# Redesigning a nanobody against ester cyclase

The target was ester cyclase: MDTIEKNKQTVIAFIQAMFTQGDLSAADTYLAADFVDHDPPLGFGGRDGLRDAAATFRVAFPDWHSDLMFLVAENDLVVEQFVASGTHQGEVMGVPGDGRTVTLPGINIFRLRDGRIVERWGRLDELGLLRQLGLVPTPVEA

The starting nanobody, numbered sequentially along its chain, was: QVQLVESGGGLVQVGGSLRLSCVVSGSDIILSTLGWYRQAPGKRREMVADINWFGIKKYAGSVKGRFTISRDNAKKTSYLQMNNVKPEDTGVYYCRLTGRTEYWGQGTQVTVSS

The two are predicted to dock like this:
Amino acid sequence: MDTIEKNKQTVIAFIQAMFTQGDLSAADTYLAADFVDHDPPLGFGGRDGLRDAAATFRVAFPDWHSDLMFLVAENDLVVEQFVASGTHQGEVMGVPGDGRTVTLPGINIFRLRDGRIVERWGRLDELGLLRQLGLVPTPVEA
Amino acid sequence: QVQLVESGGGLVQVGGSLRLSCVVSGSDIILSTLGWYRQAPGKRREMVADINWFGIKKYAGSVKGRFTISRDNAKKTSYLQMNNVKPEDTGVYYCRLTGRTEYWGQGTQVTVSS
């Protein structure tokens, strides 16, 4: 398996372990110690920040999972487009869970070095998630 | 331009309470992390509390159980409720807004006296 394919498999395994299976030890397994998150999902950086984000989402959405839509790679970069989803069971911003299903579409860009993830950039639809939860106004349709 | 204005500082007795406010203008705060930092004379500025856009709060060990951070996105305001204050809580308290860019307020003095 060449390096690009090995990097793709590493990203797939990381996402599955951490964000679908809830295995938080995946942060230590797949992320380098010097891992840099350029777009921390909950605003707390580094390897610990990404692990905390996964844990936090699973408290609010115990069935959280991430479905891969597209995966592309070039050189040392792997890009995955995903739709994550879950059922709102735990409290978010003081709002108790009401059993509704929510989705979070997004794109992750990972850089790998020596079989480990060293950098992340992300664009997630956090505002869309907040709208589904009723925590921000929904735009009025024309 | 983004501005952060702290208020609510002043003199408070040991064991007392004080509530700090930080009003943000020039930006919404919906997806931002709001924080409170403090600096005592001759010391580094240190984190006191953070609250992110998901409502997750983090505290310095020295203030856990005594201080509470909160936010009101509609009012663009961060609050720091300081209970059971100690002499070591004395310092200038700064509001911090982070997201794409980092912004700081001018600071508000808190002085704890016996």

All structures here were computed, and every change in binding reflects a prediction of how well the interface forms, not a measurement.

## Step 1: T33L

We began with T33L in the nanobody's CDR1, and the modelled interaction got stronger. The starting design had no reliable placement on the target, whereas the variant settled with L33 against target F44. Leucine's longer, nonpolar side chain probably suited that aromatic ring better than threonine did. This variant became the parent sequence, the running best on which further replacements were made.

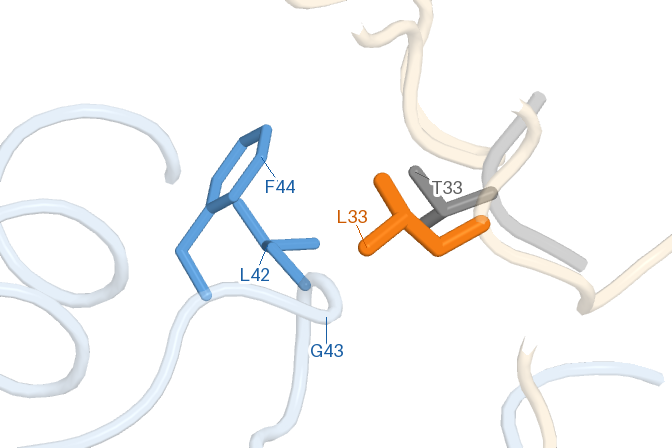
T33L near target L42, G43 and F44, with the old side chain gray, the new one orange and target residues blue. Throughout, dashed lines are the polar contacts of just the one model drawn; the text counts only contacts that most of the models share.

## Step 2: W53L/I56P/R100Y

W53L/I56P/R100Y underperformed badly in silico. In the parent sequence, W53 of CDR2 had hydrogen-bonded to the backbone of target P41 and rested against L42, E126 and L130. Binder I56 had touched target F44 and T56, while R100 of CDR3 lay beside the like-charged target R123. The variant could not be placed reliably. Leucine lacks tryptophan's broad ring and hydrogen-bond donor, and proline constrains a loop, but we could not separate these effects.

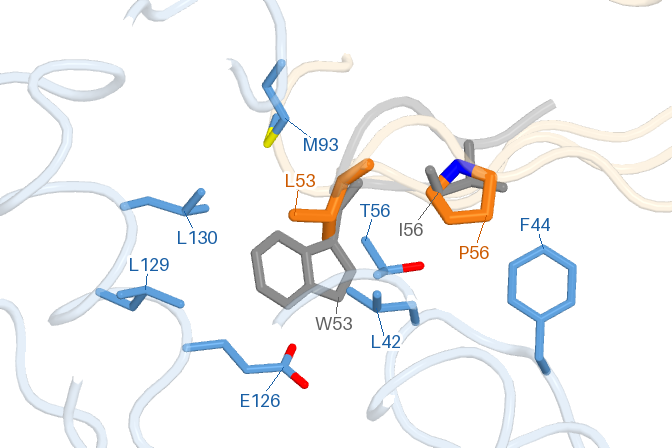
W53L and I56P with surrounding target residues, including L42, F44, T56 and L130.

## Step 3: G55E

With G55E in CDR2, the modelled interaction got weaker. The glycine had only grazed target M93, and with glutamate the docking became uncertain. A charge beside that nonpolar side chain may have been unwelcome, or the loop may have missed glycine's flexibility.

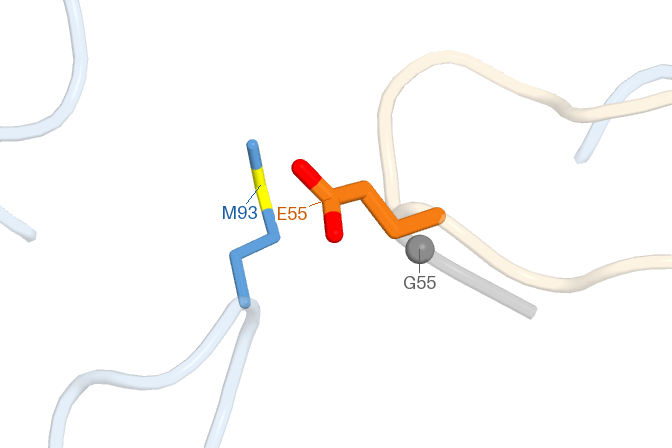
G55E beside target M93.

## Step 4: K58A

K58A, also in CDR2, underperformed in silico. The lysine had laid its hydrocarbon stem against target F44 and formed a salt bridge with target D52. Alanine is too short and uncharged to do either, which plausibly explained why the nanobody no longer found a dependable position.

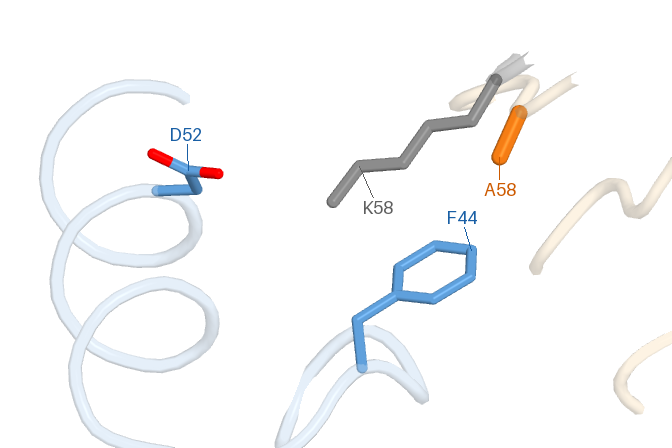
K58A with target F44 and D52.

## Step 5: N52V/F54Y/I56M

Three CDR2 replacements, N52V/F54Y/I56M, made the modelled interaction much weaker. Binder N52 had hydrogen-bonded to the backbone of target L42 and touched L42 and F44. Binder F54 had nestled among target L42, T56, F57, A60 and V92, with I56 against F44 and T56. No clear binding arrangement remained. Valine's side chain cannot hydrogen-bond and tyrosine adds polarity, though this step could not apportion the loss.

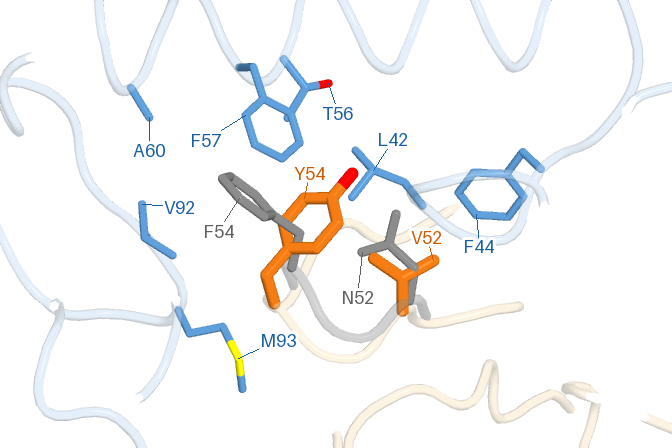
F54Y and N52V, laid onto the parent sequence's pose, near target L42, F44, F57 and V92.

## Step 6: L33W

Back in CDR1, L33W fell far short of the parent sequence in silico. Leucine had sat against target F44, but tryptophan left the complex poorly defined. Together with the first step, this suggested room for a medium-sized nonpolar side chain, though not for a double ring.

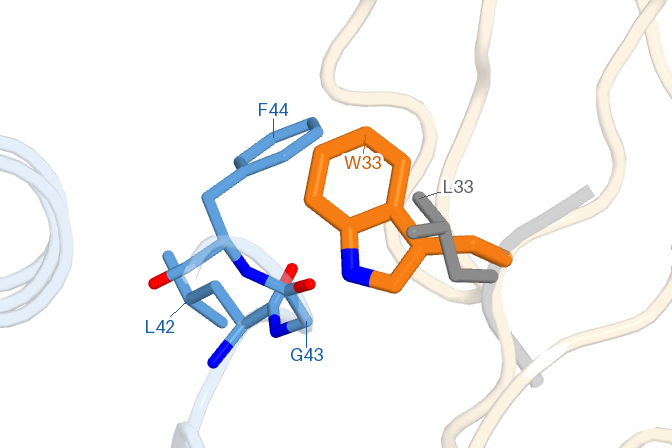
L33W, laid onto the parent sequence's pose, beside target L42, G43 and F44.

## Step 7: N52F

The modelled interaction weakened sharply with N52F, and the nanobody lost its settled position. Phenylalanine might seem a natural partner for target L42 and F44, but it is bulkier than asparagine and cannot reproduce the hydrogen bond to the L42 backbone. Even a greasy loop exposes polar backbone groups that benefit from a partner.

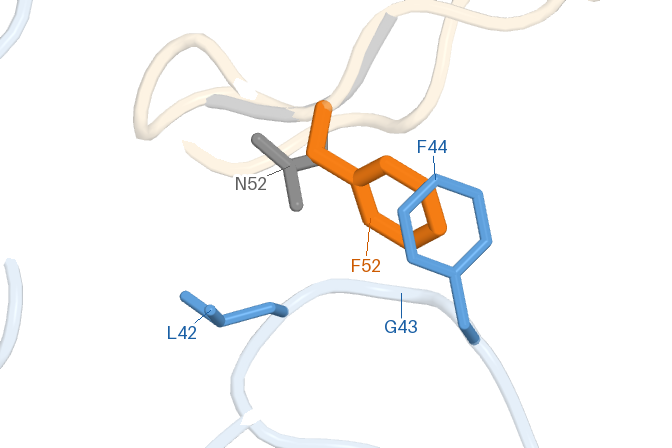
N52F, laid onto the parent sequence's pose, next to target L42, G43 and F44.

## Step 8: L31I/L33G

The CDR1 pair L31I/L33G underperformed in silico. Binder L31 had leaned on target E126 and L33 on target F44, and the variant had no trustworthy placement. Glycine removed the side chain that had helped in the first step, a likely cost, although isoleucine's different branching may also have mattered.

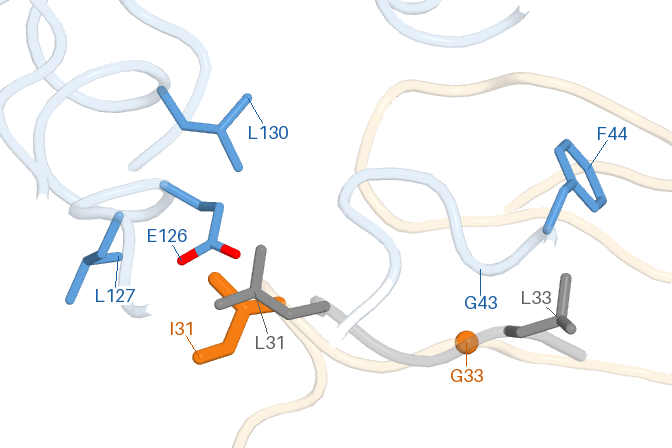
L31I and L33G with target G43, F44, E126, L127 and L130.

## Step 9: F54Y/G55M

F54Y/G55M left the modelled interaction far weaker. Binder F54 had occupied the largely nonpolar pocket around target L42, F57 and V92, with G55 at the edge of target M93. Both replacements added bulk to this turn, and the docking became unreliable. Either could have contributed.

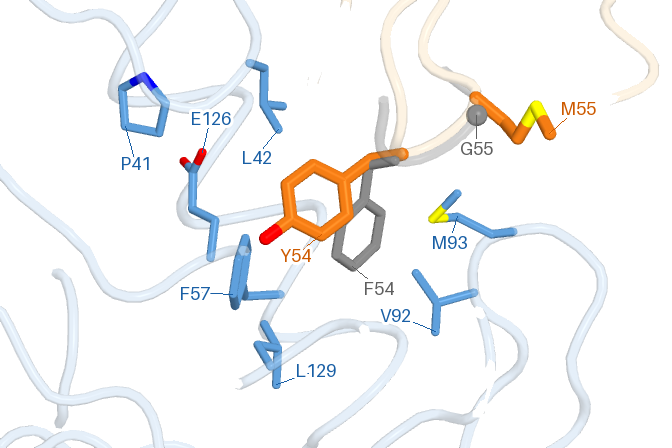
F54Y and G55M near target L42, F57, V92 and M93.

## Step 10: D50Y/F54L

Next came D50Y/F54L, which underperformed by a wide margin in silico. Binder D50 in CDR2 had touched target F44, and F54 had filled its pocket, but the variant's position could not be resolved. Tyrosine may have crowded F44, or leucine may have fitted the pocket poorly. Neither was tested alone.

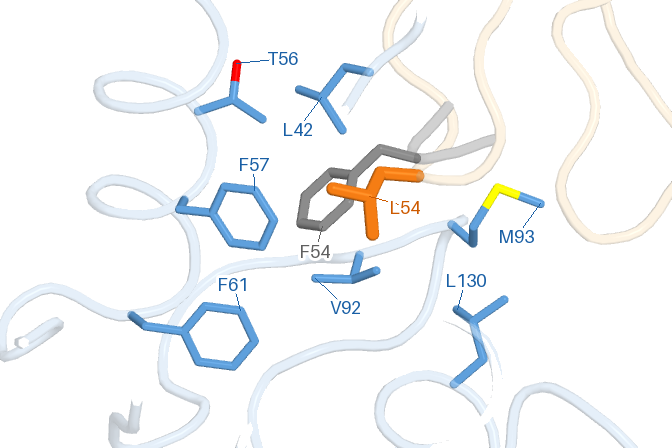
F54L among target residues including L42, T56, F57 and V92.

## Step 11: F54Y

On its own, F54Y made the modelled interaction much weaker. A single added hydroxyl was enough to unsettle the complex, presumably because the pocket at target L42, F57 and V92 offered it too little room or no hydrogen-bond partner. This replacement could have accounted for the losses in steps 5 and 9, so those said little about its companions.

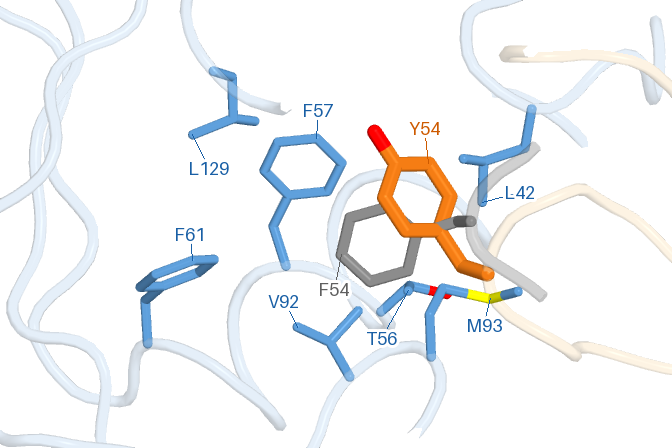
F54Y with nearby target residues, including L42, F57, F61 and V92.

## Step 12: N52I/I56V/R100S

In silico, N52I/I56V/R100S underperformed heavily and gave no dependable docking. Isoleucine could not make N52's hydrogen bond to the target L42 backbone, valine shortened the side chain facing target F44 and T56, and serine removed the charge beside target R123. The causes were entangled, but every variant with a nonpolar residue at binder position 52 had fared poorly.

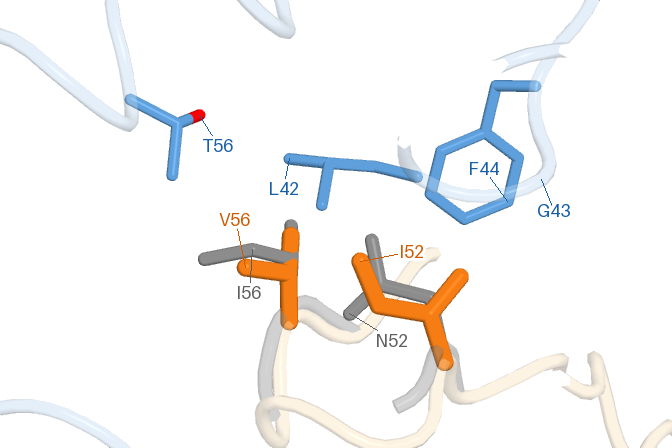
N52I and I56V, laid onto the parent sequence's pose, by target L42, G43, F44 and T56.

## Step 13: G99R

With G99R in CDR3, the modelled interaction got much stronger. Glycine had made no lasting contact, whereas arginine reached target E126 and formed a salt bridge. That charge pairing probably added an anchor beside the patch already held by binder L31 and W53. R99 joined L33 in the parent sequence.

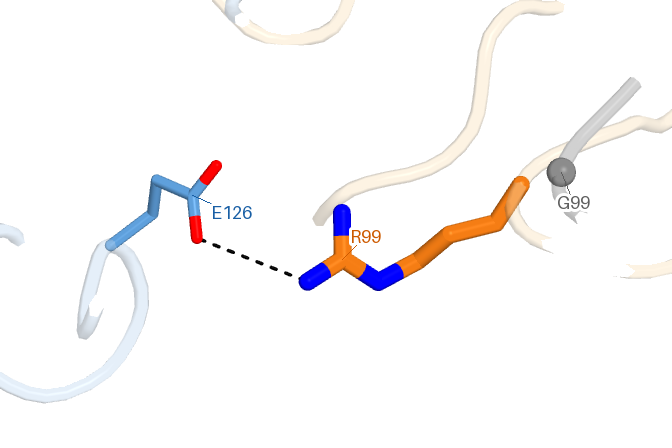
G99R and target E126.

## Step 14: R100Y/T101D

The adjacent pair R100Y/T101D outperformed the new parent sequence in silico. Binder R100 had pressed against target R123, positive against positive. Y100 kept that contact without the like charge and also reached target D39, while position 101 made no consistent contact before or after. Relief of repulsion was a reasonable explanation, but aspartate's share remained unknown, and tyrosine had earlier appeared only alongside CDR2 replacements. Both were carried forward.

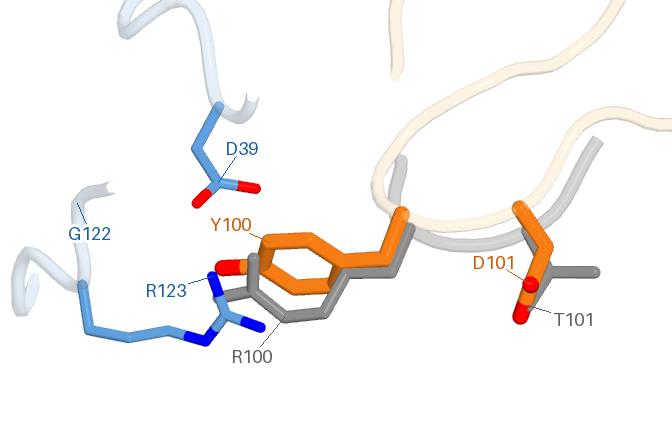
R100Y and T101D near target D39, G122 and R123.

## Step 15: G55L

G55L weakened the modelled interaction greatly. Like glycine in this parent sequence, leucine made no persistent target contact, and the damage appeared next door. Binder W53 lost target F57, while binder F54 lost target A60 and a backbone-to-backbone hydrogen bond with M93. The replacement seemed to have shifted the turn, so we continued with glycine.

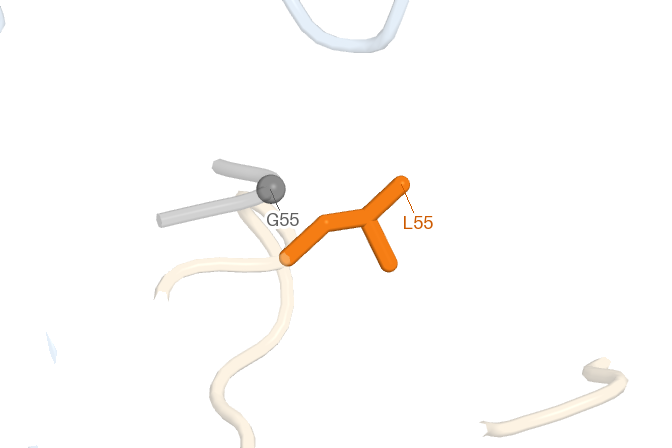
G55L, with no target residue close enough to be drawn.

## Step 16: S32Y/F54M/G55L

S32Y/F54M/G55L outperformed the parent sequence in silico and was kept. Binder M54 retained target L42, T56 and V92, but gave up F57, A60 and the backbone hydrogen bond with M93. L55 now lay against target M93, and binder I56 lost touch with target T56. Position 32 in CDR1 had no stable contact as serine or tyrosine.

So the leucine that hurt alone belonged to an improvement here. Flexible methionine may have let the turn accommodate it, although a contribution from Y32 could not be excluded.

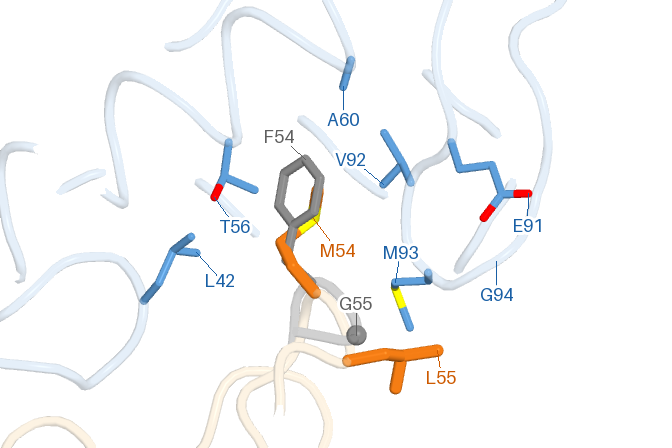
F54M and G55L with target residues including L42, T56, V92 and M93.

## The resulting design

The best design carried S32Y/T33L/F54M/G55L/G99R/R100Y/T101D. It far outperformed the start in silico, with a confidently predicted interface.

Its sequence was: QVQLVESGGGLVQVGGSLRLSCVVSGSDIILYLLGWYRQAPGKRREMVADINWMLIKKYAGSVKGRFTISRDNAKKTSYLQMNNVKPEDTGVYYCRLTRYDEYWGQGTQVTVSS

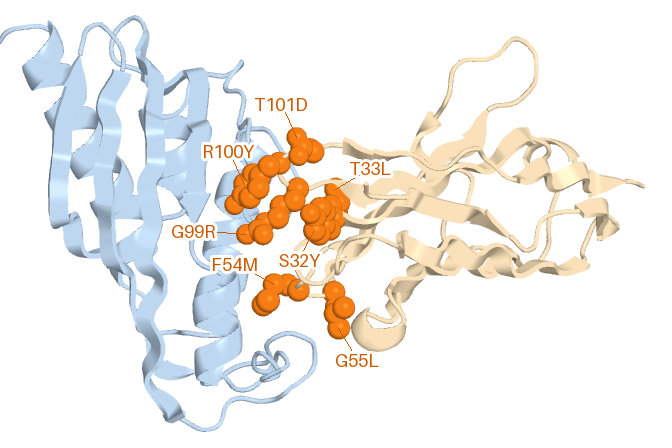
The whole final complex, with the target pale blue, the binder pale orange and side chains that differ from the start as orange spheres.

## What this target wants from a binder

The predictions favored a close fit around the target's P41–F44 loop. Binder L33, D50, N52, I56 and K58 gathered around F44, with a medium-sized nonpolar side chain preferred at 33 and lysine over alanine at 58. Binder N52 and W53 supplied hydrogen bonds to the loop's backbone, and W53, L31 and I30 extended the contact surface across target E126 to V136.

Binder position 54 did best with phenylalanine or methionine against target L42 and V92, and leucine at 55 succeeded only in the company of M54 and Y32. In CDR3, the predictions favored arginine at 99 opposite target E126, and Y100 with D101 in place of a positive charge facing target R123.

They argued against tryptophan at binder position 33, nonpolar residues at 52, tyrosine at 54, and glutamate or leucine introduced alone at 55.